The target is an ABM domain-containing protein from Bacillota.

Target sequence: MKDDFGGYKMTLTIHVYYKGDGDSAIKFAREMLDSGLVEEIRNQKGNLKYEYFLPIEKEGTILLIDQWINQEALDEHHQSKTMQKILDLRKKYHLQMQVERYIEDDSGMPESDKSFIDTGN

Starting nanobody, numbered sequentially: QVQLVETGGGLVQPGGSLRLSCTASGFTSSFRAMTWYRQAPGKQRELVAVIATRNGFTNYTDSVRGRFTISRDNTKNMVYLQMNSLKPEDTAVYYCNVNFNSSWGQGTQVTVSS

Co-folded model of the target and the binder:
Amino acid sequence: MKDDFGGYKMTLTIHVYYKGDGDSAIKFAREMLDSGLVEEIRNQKGNLKYEYFLPIEKEGTILLIDQWINQEALDEHHQSKTMQKILDLRKKYHLQMQVERYIEDDSGMPESDKSFIDTGN
Amino acid sequence: QVQLVETGGGLVQPGGSLRLSCTASGFTSSFRAMTWYRQAPGKQRELVAVIATRNGFTNYTDSVRGRFTISRDNTKNMVYLQMNSLKPEDTAVYYCNVNFNSSWGQGTQVTVSS
């Protein structure tokens, strides 16, 4: 669905929280990596990021940060054979999901925020 | 440390063309996305173009679609913006970025004036 005030936004970021019994979500993420599916997704048209994280305060939960150049690229991903393999793995591990959708700030990081970022040198 | 250097700006007449270049240095990780932004006087910076580096797929803001082309050099950390059919409203300082990073270069001025 289009943004009624700005039309299409250029890029999308999706947060997917996966949870299952015990360490099922962690095993799912490991299999996604070991099987080469993550690399396959990163090579799909318009993928800008596909990376798994362990939330420190939520045991047994995995966060995926999934970023696409536009909705069309994400729609094509959803229709791909790769997506079918992902769906099969979700079933195998009996995962529950919570999904959050974000649009990028088209202005980029303000110069004023730079002073709060430690570069290490 | 990230260093971004934009070049290729200048003064052109409406309908003219310019090609901007950006060199990124200090990165050792893969670049997933490369971008161009612009900032006109008195306005917020706006994202103009994005390229997904692995497969070269691109996207553009509506005001430049069909006129601007973002591209990259696969052998170097360089990104380009070919700007055709330039209009006075394209007048701005143009900035490149990688992975939507916090680091910015000095930008390159593009002025479209009759």
């Amino acid at each position: 669905m289009k943004d009624d005030f700005g039309g299409y936004k250029m890029t999308l970021t999706i947060h997917v929280y996966y949870k299952g019994d015990g360490d099922s979500a962690i095993k799912f993420a490991r299999e996604m990596l070991d099987s080469g599916l993550v690399e396959e997704i990163r090579n799909q048209k318009g993928n800008l990021k596909y990376e798994y994280f362990l939330p420190i305060e939520k045991e047994g939960t995995i966060l995926l940060i999934d970023q696409w150049i536009n909705q069309e690229a994400l729609d094509e991903h959803h229709q791909s054979k790769t997506m079918q393999k992902i769906l099969d793995l979700r079933k195998k591990y009996h995962l529950q999901m919570q999904v959050e959708r974000y649009i990028e700030d088209d202005s980029g990081m303000p110069e004023s925020d730079k002073s709060f970022i430690d570069t290490g040198n | 440390q990230v260093q971004l250097v934009e070049t290729g700006g200048g003064l052109v007449q409406p309908g003219g063309s310019l090609r901007l270049s950006c060199t990124a240095s200090g990165f050792t990780s893969s670049f997933r996305a490369m971008t161009w932004y612009r900032q006109a006087p008195g306005k917020q910076r706006e994202l103009v173009a994005v390229i997904a580096t692995r497969n070269g797929f691109t996207n553009y803001t509506d005001s430049v679609r069909g006129r601007f082309t973002i591209s990259r050099d696969n052998t170097k950390n360089m990104v380009y913006l070919q700007m055709n059919s330039l209009k006075p409203e394209d007048t701005a300082v143009y900035y490149c970025n990688v992975n939507f990073n916090s680091s910015w270069g000095q930008g390159t001025q593009v002025t479209v004036s009759s």

Every structure and binding effect described here is a computational prediction, not a measurement.

What tryptophan in place of Arg54 and serine in place of Asn55 produce is weaker predicted binding. In the binder's CDR2, Arg54 forms a salt bridge with target Glu39 and a hydrogen bond with Asn43, while Asn55 bonds to the backbone of Asn43 and Gln44. Tryptophan has no charge and serine has less reach, though the pose is too uncertain to show which matters.

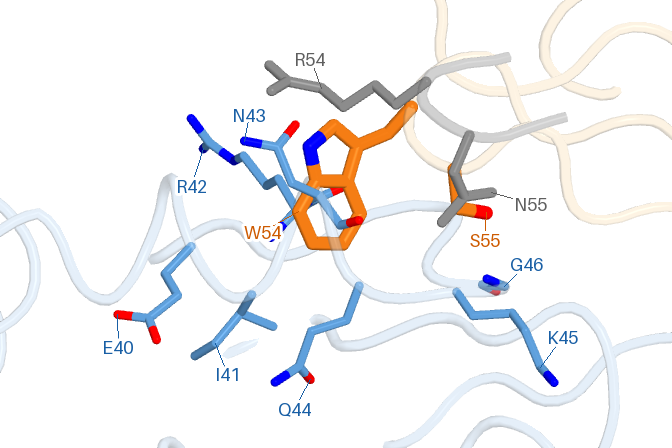
Tryptophan 54 and serine 55 on the earlier pose near target Arg42 to Lys45, with old side chains gray, new ones orange and the target blue. Here and below, any dashes link polar atoms that lie close in one sampled model; only those that persist from model to model count as bonds in the text.

The variant with glutamine in place of Arg54 and glutamate in place of Asn55 is built from the working design, still the starting sequence. It is predicted to be the weaker binder and has no reliable pose. The mutations remove a positive charge and add a negative one, probably a poor match for target Glu39.

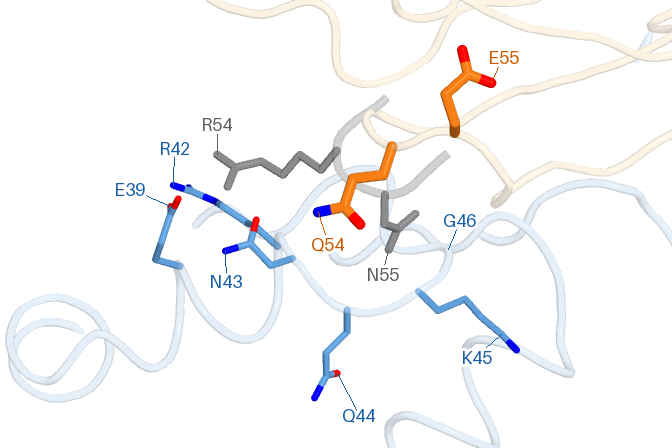
Glutamine 54 and glutamate 55 on the earlier pose near target Glu39 and Asn43.

Serine in place of Arg32, with valine in place of Ala52, weakens predicted binding. Arg32 in CDR1 lies against target Leu48 and Lys49 and bonds to the Leu48 backbone, while Ala52 in CDR2 rests on Gly46. Serine may be too short and valine too bulky, but no dependable structure confirms either.

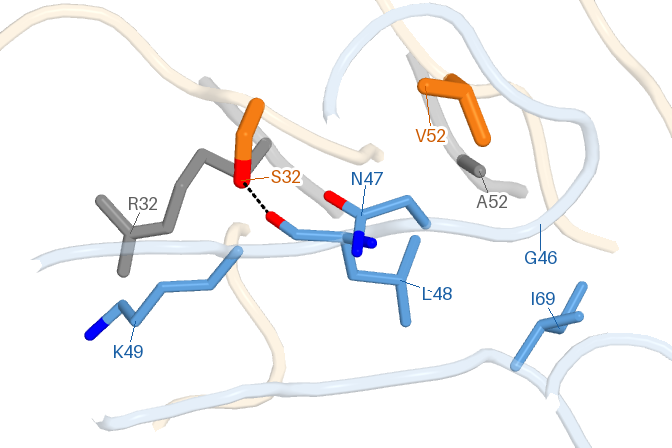
Serine 32 and valine 52 near target Gly46, Leu48 and Lys49.

What valine in place of Ile51 and phenylalanine in place of Arg54 produce is weaker modelled binding, with an unsettled pose. Ile51 only grazes target Ile69, so the likelier cost is that phenylalanine cannot replace the polar bonds to Glu39 and Asn43.

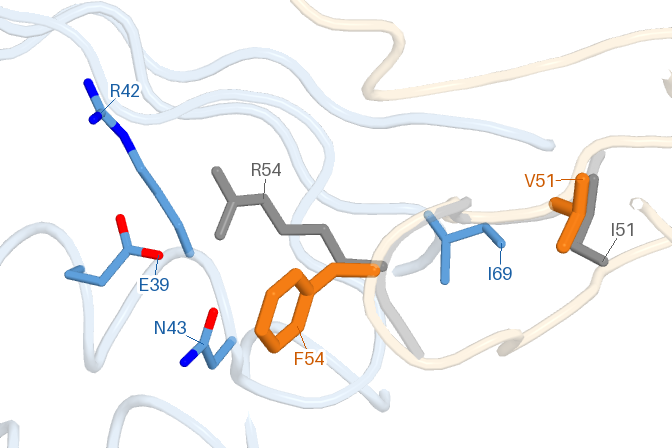
Valine 51 and phenylalanine 54 with target Glu39, Asn43 and Ile69.

The variant with tyrosine in place of Phe100 and alanine in place of Ser102 is predicted to be the weaker binder. In CDR3, Phe100 sits against target Thr11, Leu48 and Gln67, and Ser102 against Met109. An added hydroxyl may fit badly, or alanine may offer too little contact; the placement is too doubtful to tell.

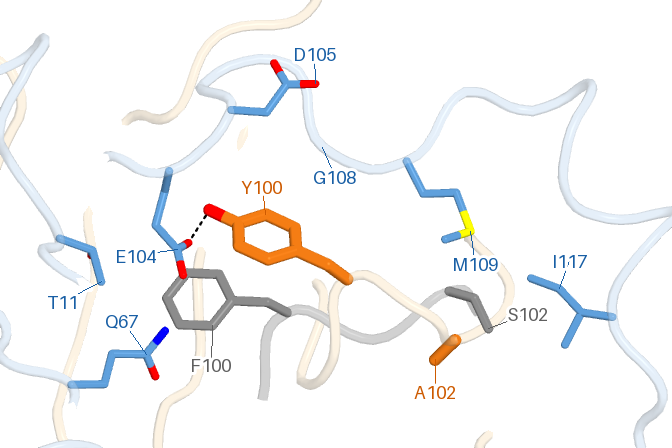
Tyrosine 100 and alanine 102 near target Thr11, Gln67 and Met109.

Serine in place of Arg54, with proline in place of Phe57, weakens computed binding and leaves the pose uncertain. Phe57 covers target Lys45, Gly46 and Ile69. Proline may distort the CDR2 backbone, and serine cannot form the salt bridge.

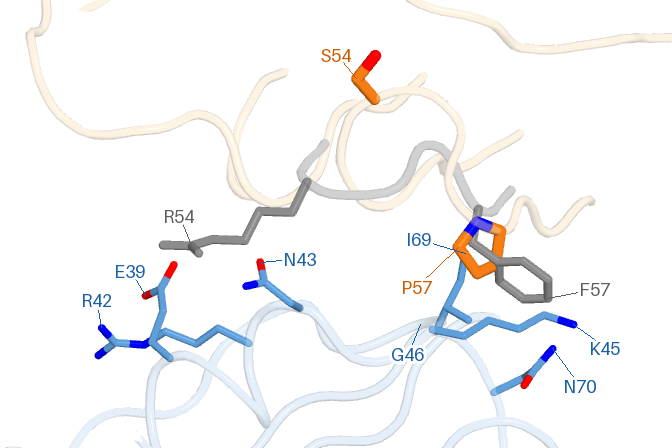
Serine 54 and proline 57 near target Glu39, Lys45 and Ile69.

What histidine in place of Phe57 and glutamine in place of Phe100 produce is weaker predicted binding. Both nonpolar rings give way to polar groups, which may suit target Ile69 and Leu48 less well, although the new contacts cannot be trusted.

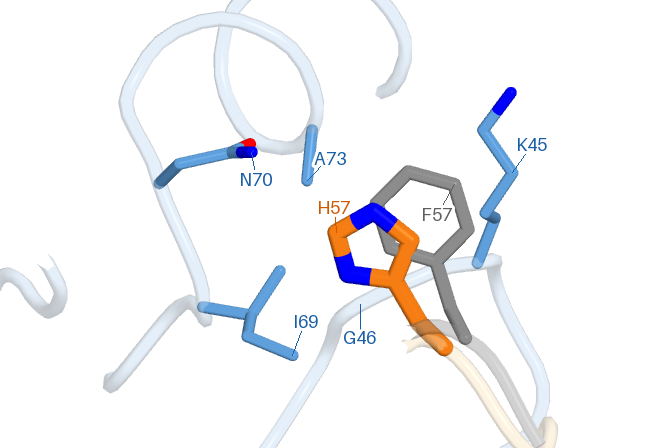
Histidine 57 on the earlier pose near target Lys45, Gly46 and Ile69.

The variant with lysine in place of Arg32 and leucine in place of Arg54 is expected to be the weaker binder, and its position on the target is unresolved. Lysine keeps the charge at 32 but lacks arginine's broad hydrogen-bonding head, and leucine cannot pair with target Glu39.

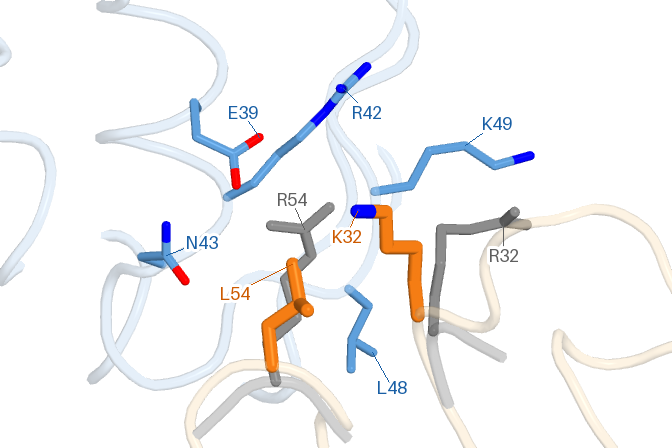
Lysine 32 and leucine 54 with target Glu39, Arg42 and Leu48.

Lysine in place of Arg54, with glycine in place of Phe100, weakens predicted binding and yields no credible pose. Lysine could still pair with target Glu39, but glycine removes the ring that meets Thr11 and Leu48, so whether charge alone suffices at 54 remains open.

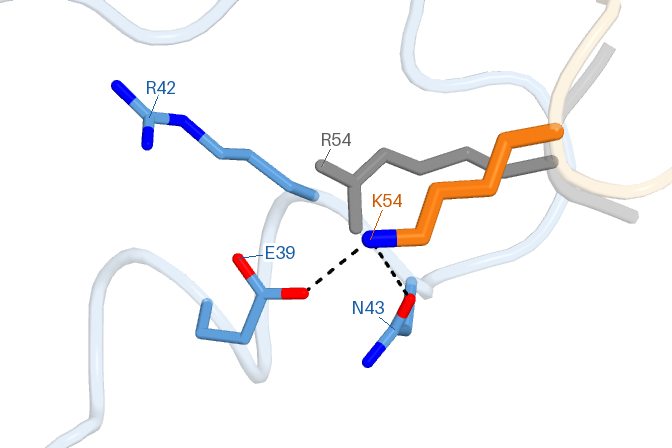
Lysine 54 near target Glu39, Arg42 and Asn43.

What isoleucine in place of Phe57 and asparagine in place of Thr58 produce is weaker computed binding. Thr58 hardly reaches target Ile69. A branched side chain at 57 may sit awkwardly against Lys45 and Gly46, but the model is too unsure to show it.

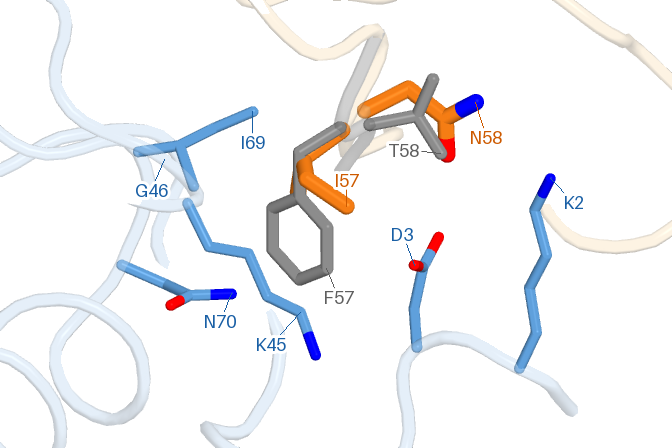
Isoleucine 57 and asparagine 58 near target Lys45, Gly46 and Ile69.

The variant with glutamine in place of Asn55 and aspartate in place of Asn59 is predicted to be by far the stronger binder, and becomes the working design. Where Asn55 bonds to the target backbone at Asn43 and Gln44, the longer Gln55 bonds to it at Arg42, Gln44, Gly46 and Asn47. Its amide, both donor and acceptor, seems well suited to this turn from helix into loop. Also in CDR2, Asp59 trades a bond to the Ile69 backbone for bonds to target Tyr8 and Asn70, and adds packing on Met10. Either mutation or both may supply the gain.

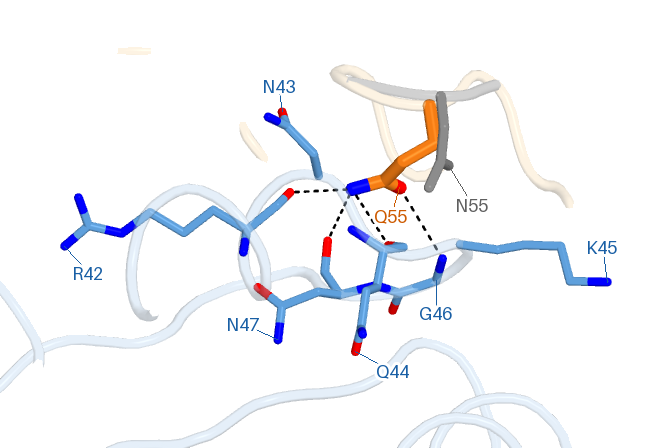
Glutamine 55 beside target residues Arg42 to Asn47.

Asparagine in place of Gln55, with glycine in place of Asn101, greatly weakens predicted binding, and the pose becomes unreliable. Asn101 in CDR3 only brushes target Met109, so losing glutamine's reach into the loop is the likelier cause.

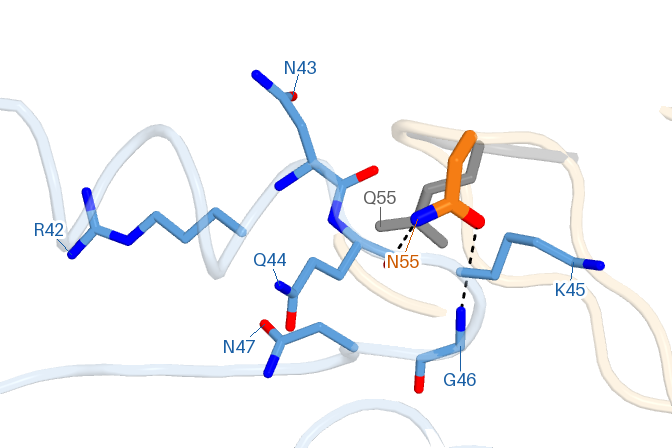
Asparagine 55 near target residues Arg42 to Asn47.

What leucine in place of Arg32 and threonine in place of Val50 produce is much weaker modelled binding. Leu32 still touches target Leu48 but loses the backbone bond and the contact with Lys49. Thr50 in CDR2 keeps Ile69 and loses Thr11. Positive charge no longer sits near target Lys49 or, elsewhere, Arg42, but that relief apparently does not offset the losses.

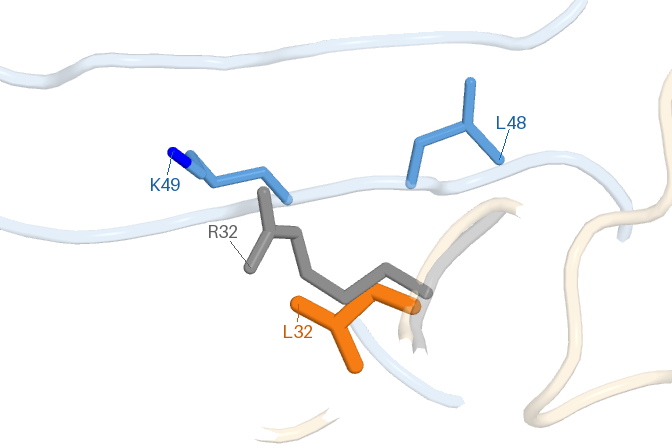
Leucine 32 beside target Leu48 and Lys49.

The variant with serine in place of Val50 and proline in place of Ala52 is predicted to be much the weaker binder, with no trustworthy pose. Serine gives up valine's nonpolar surface against target Thr11 and Ile69, and proline may strain the loop over Gly46.

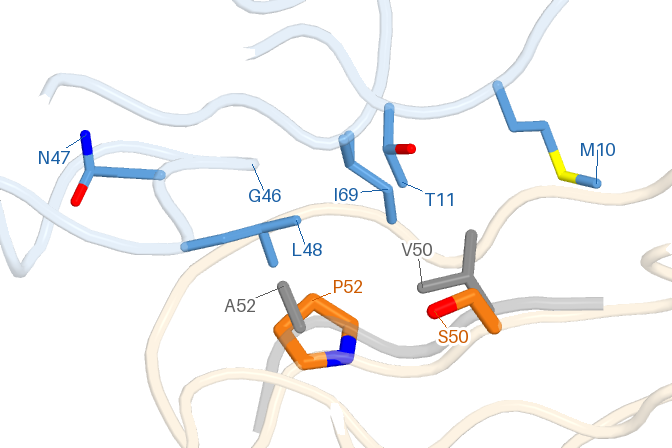
Serine 50 and proline 52 on the earlier pose near target Thr11, Gly46 and Ile69.

Glutamate in place of Asp59, with lysine in place of Asn101, weakens computed binding. Glu59 retains target Asn70, Met10 and Ile69 but loses Tyr8, suggesting that length matters even when the charge is kept. Lys101 makes no lasting contact.

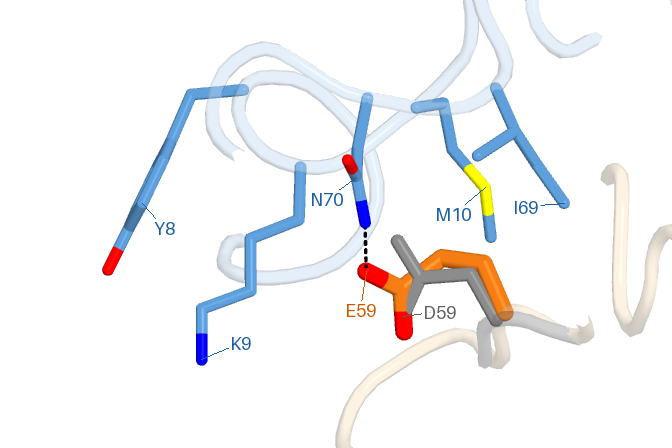
Glutamate 59 near target Tyr8, Met10 and Asn70.

What serine in place of Arg32 and tyrosine in place of Phe100 produce is much weaker predicted binding and an undetermined pose. Both original residues touch target Leu48, and Phe100 now also meets Glu104 alongside Thr11. Each mutation has fared poorly with another partner, but neither is tested alone.

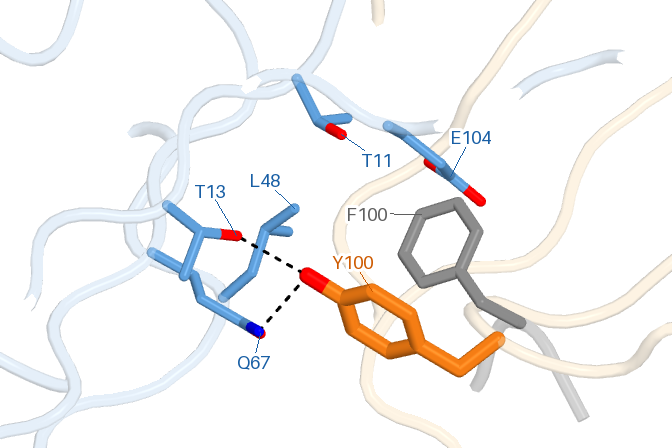
Tyrosine 100 near target Thr11, Leu48 and Glu104.

The variant with alanine in place of Phe57 and glycine in place of Asn101 is predicted to be the stronger binder, and both mutations carry forward. Ala57 keeps only target Lys45, dropping Gly46 and Ile69. Gly101 still just skims Met109, and binder Ala33 loses its packing on Leu48. These contacts do not explain the gain. Glycine's presence here does support the view that asparagine at 55 caused the earlier large loss.

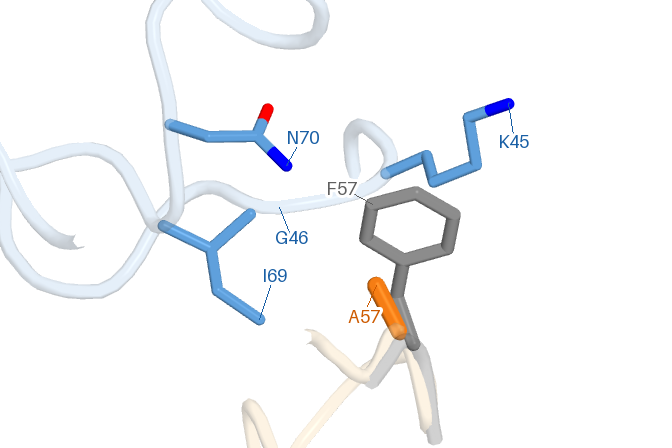
Alanine 57 near target Lys45, Gly46 and Ile69.

Arginine in place of Gln55, with threonine in place of Ala57, weakens predicted binding. Arg55 bonds to the target backbone only at Asn43 and brings positive charge against Lys45. Thr57 shifts from Lys45 to Gly46 and Ile69 and bonds to the Gly46 backbone, which seemingly cannot make up for glutamine's network.

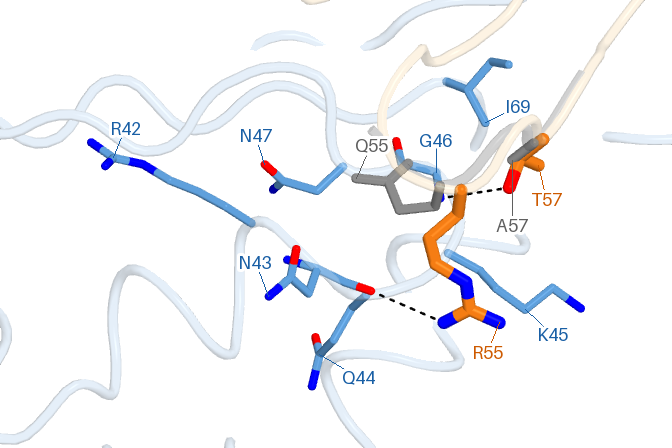
Arginine 55 and threonine 57 near target Asn43, Lys45 and Gly46.

What leucine in place of Ala33 and isoleucine in place of Ser102 produce is tighter predicted binding, and both are kept. Leu33 in CDR1 presses against target Leu48, which alanine scarcely reaches. Ile102 extends serine's contact with Met109 to Asp113, Lys114 and Ile117. Both plausibly bury more nonpolar surface, though their shares cannot be separated. Binder Arg32 also gains a bond to Gln67, while Gln1, Ala52 and Phe100 lose contact with target Thr119, Gly46 and Leu48, respectively.

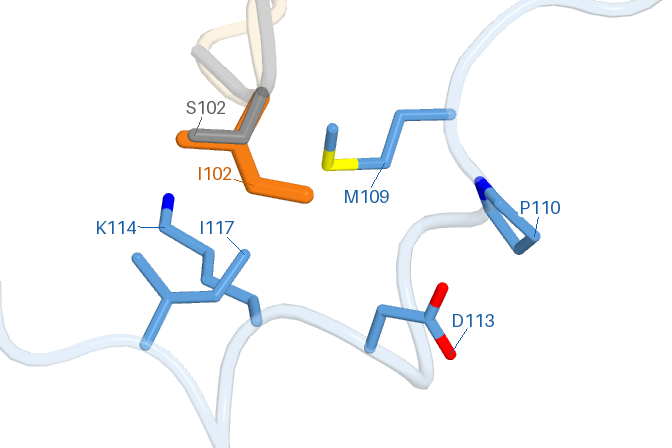
Isoleucine 102 near target Met109, Asp113, Lys114 and Ile117.

This design is the best overall, with a confidently modelled interface and far stronger predicted binding than the start. It carries Leu33, Gln55, Ala57, Asp59, Gly101 and Ile102.

Final sequence: QVQLVETGGGLVQPGGSLRLSCTASGFTSSFRLMTWYRQAPGKQRELVAVIATRQGATDYTDSVRGRFTISRDNTKNMVYLQMNSLKPEDTAVYYCNVNFGISWGQGTQVTVSS

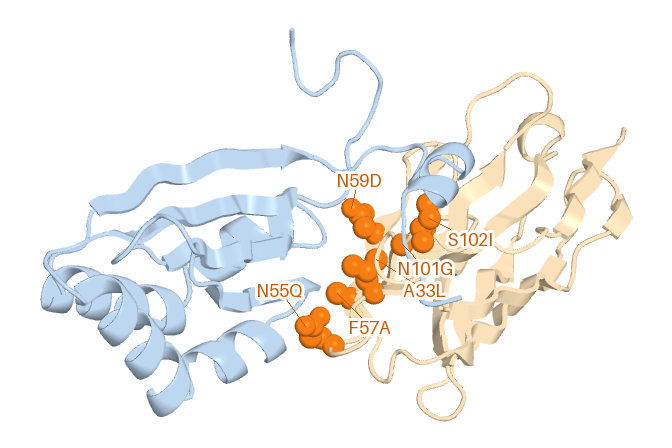
The final complex, with the target pale blue, the binder pale orange and the mutated side chains as orange spheres.

The predictions favor closely fitted polar side chains in CDR2: arginine at 54 for target Glu39 and Asn43, glutamine at 55 for the backbone from Arg42 to Asn47, and aspartate at 59 for Tyr8 and Asn70. They also favor arginine at 32 for the Leu48 backbone and Gln67. Nonpolar residues suit the other main contacts, with leucine at 33 on target Leu48, valine at 50 on Ile69, phenylalanine at 100 on Thr11 and Glu104, and isoleucine at 102 on Met109 and Ile117. Alanine serves at 57. The binder's framework residues Tyr37, Arg45, Leu47 and Trp104, never varied, hold the target loop from Asp106 to Met109.

The predictions disfavor replacing either Arg32 or Arg54, changing Phe100, lengthening Asp59, departing from Gln55, and putting polar residues at 50 or proline at 52 or 57. Because every design changes a pair of residues, each single-position preference remains an inference.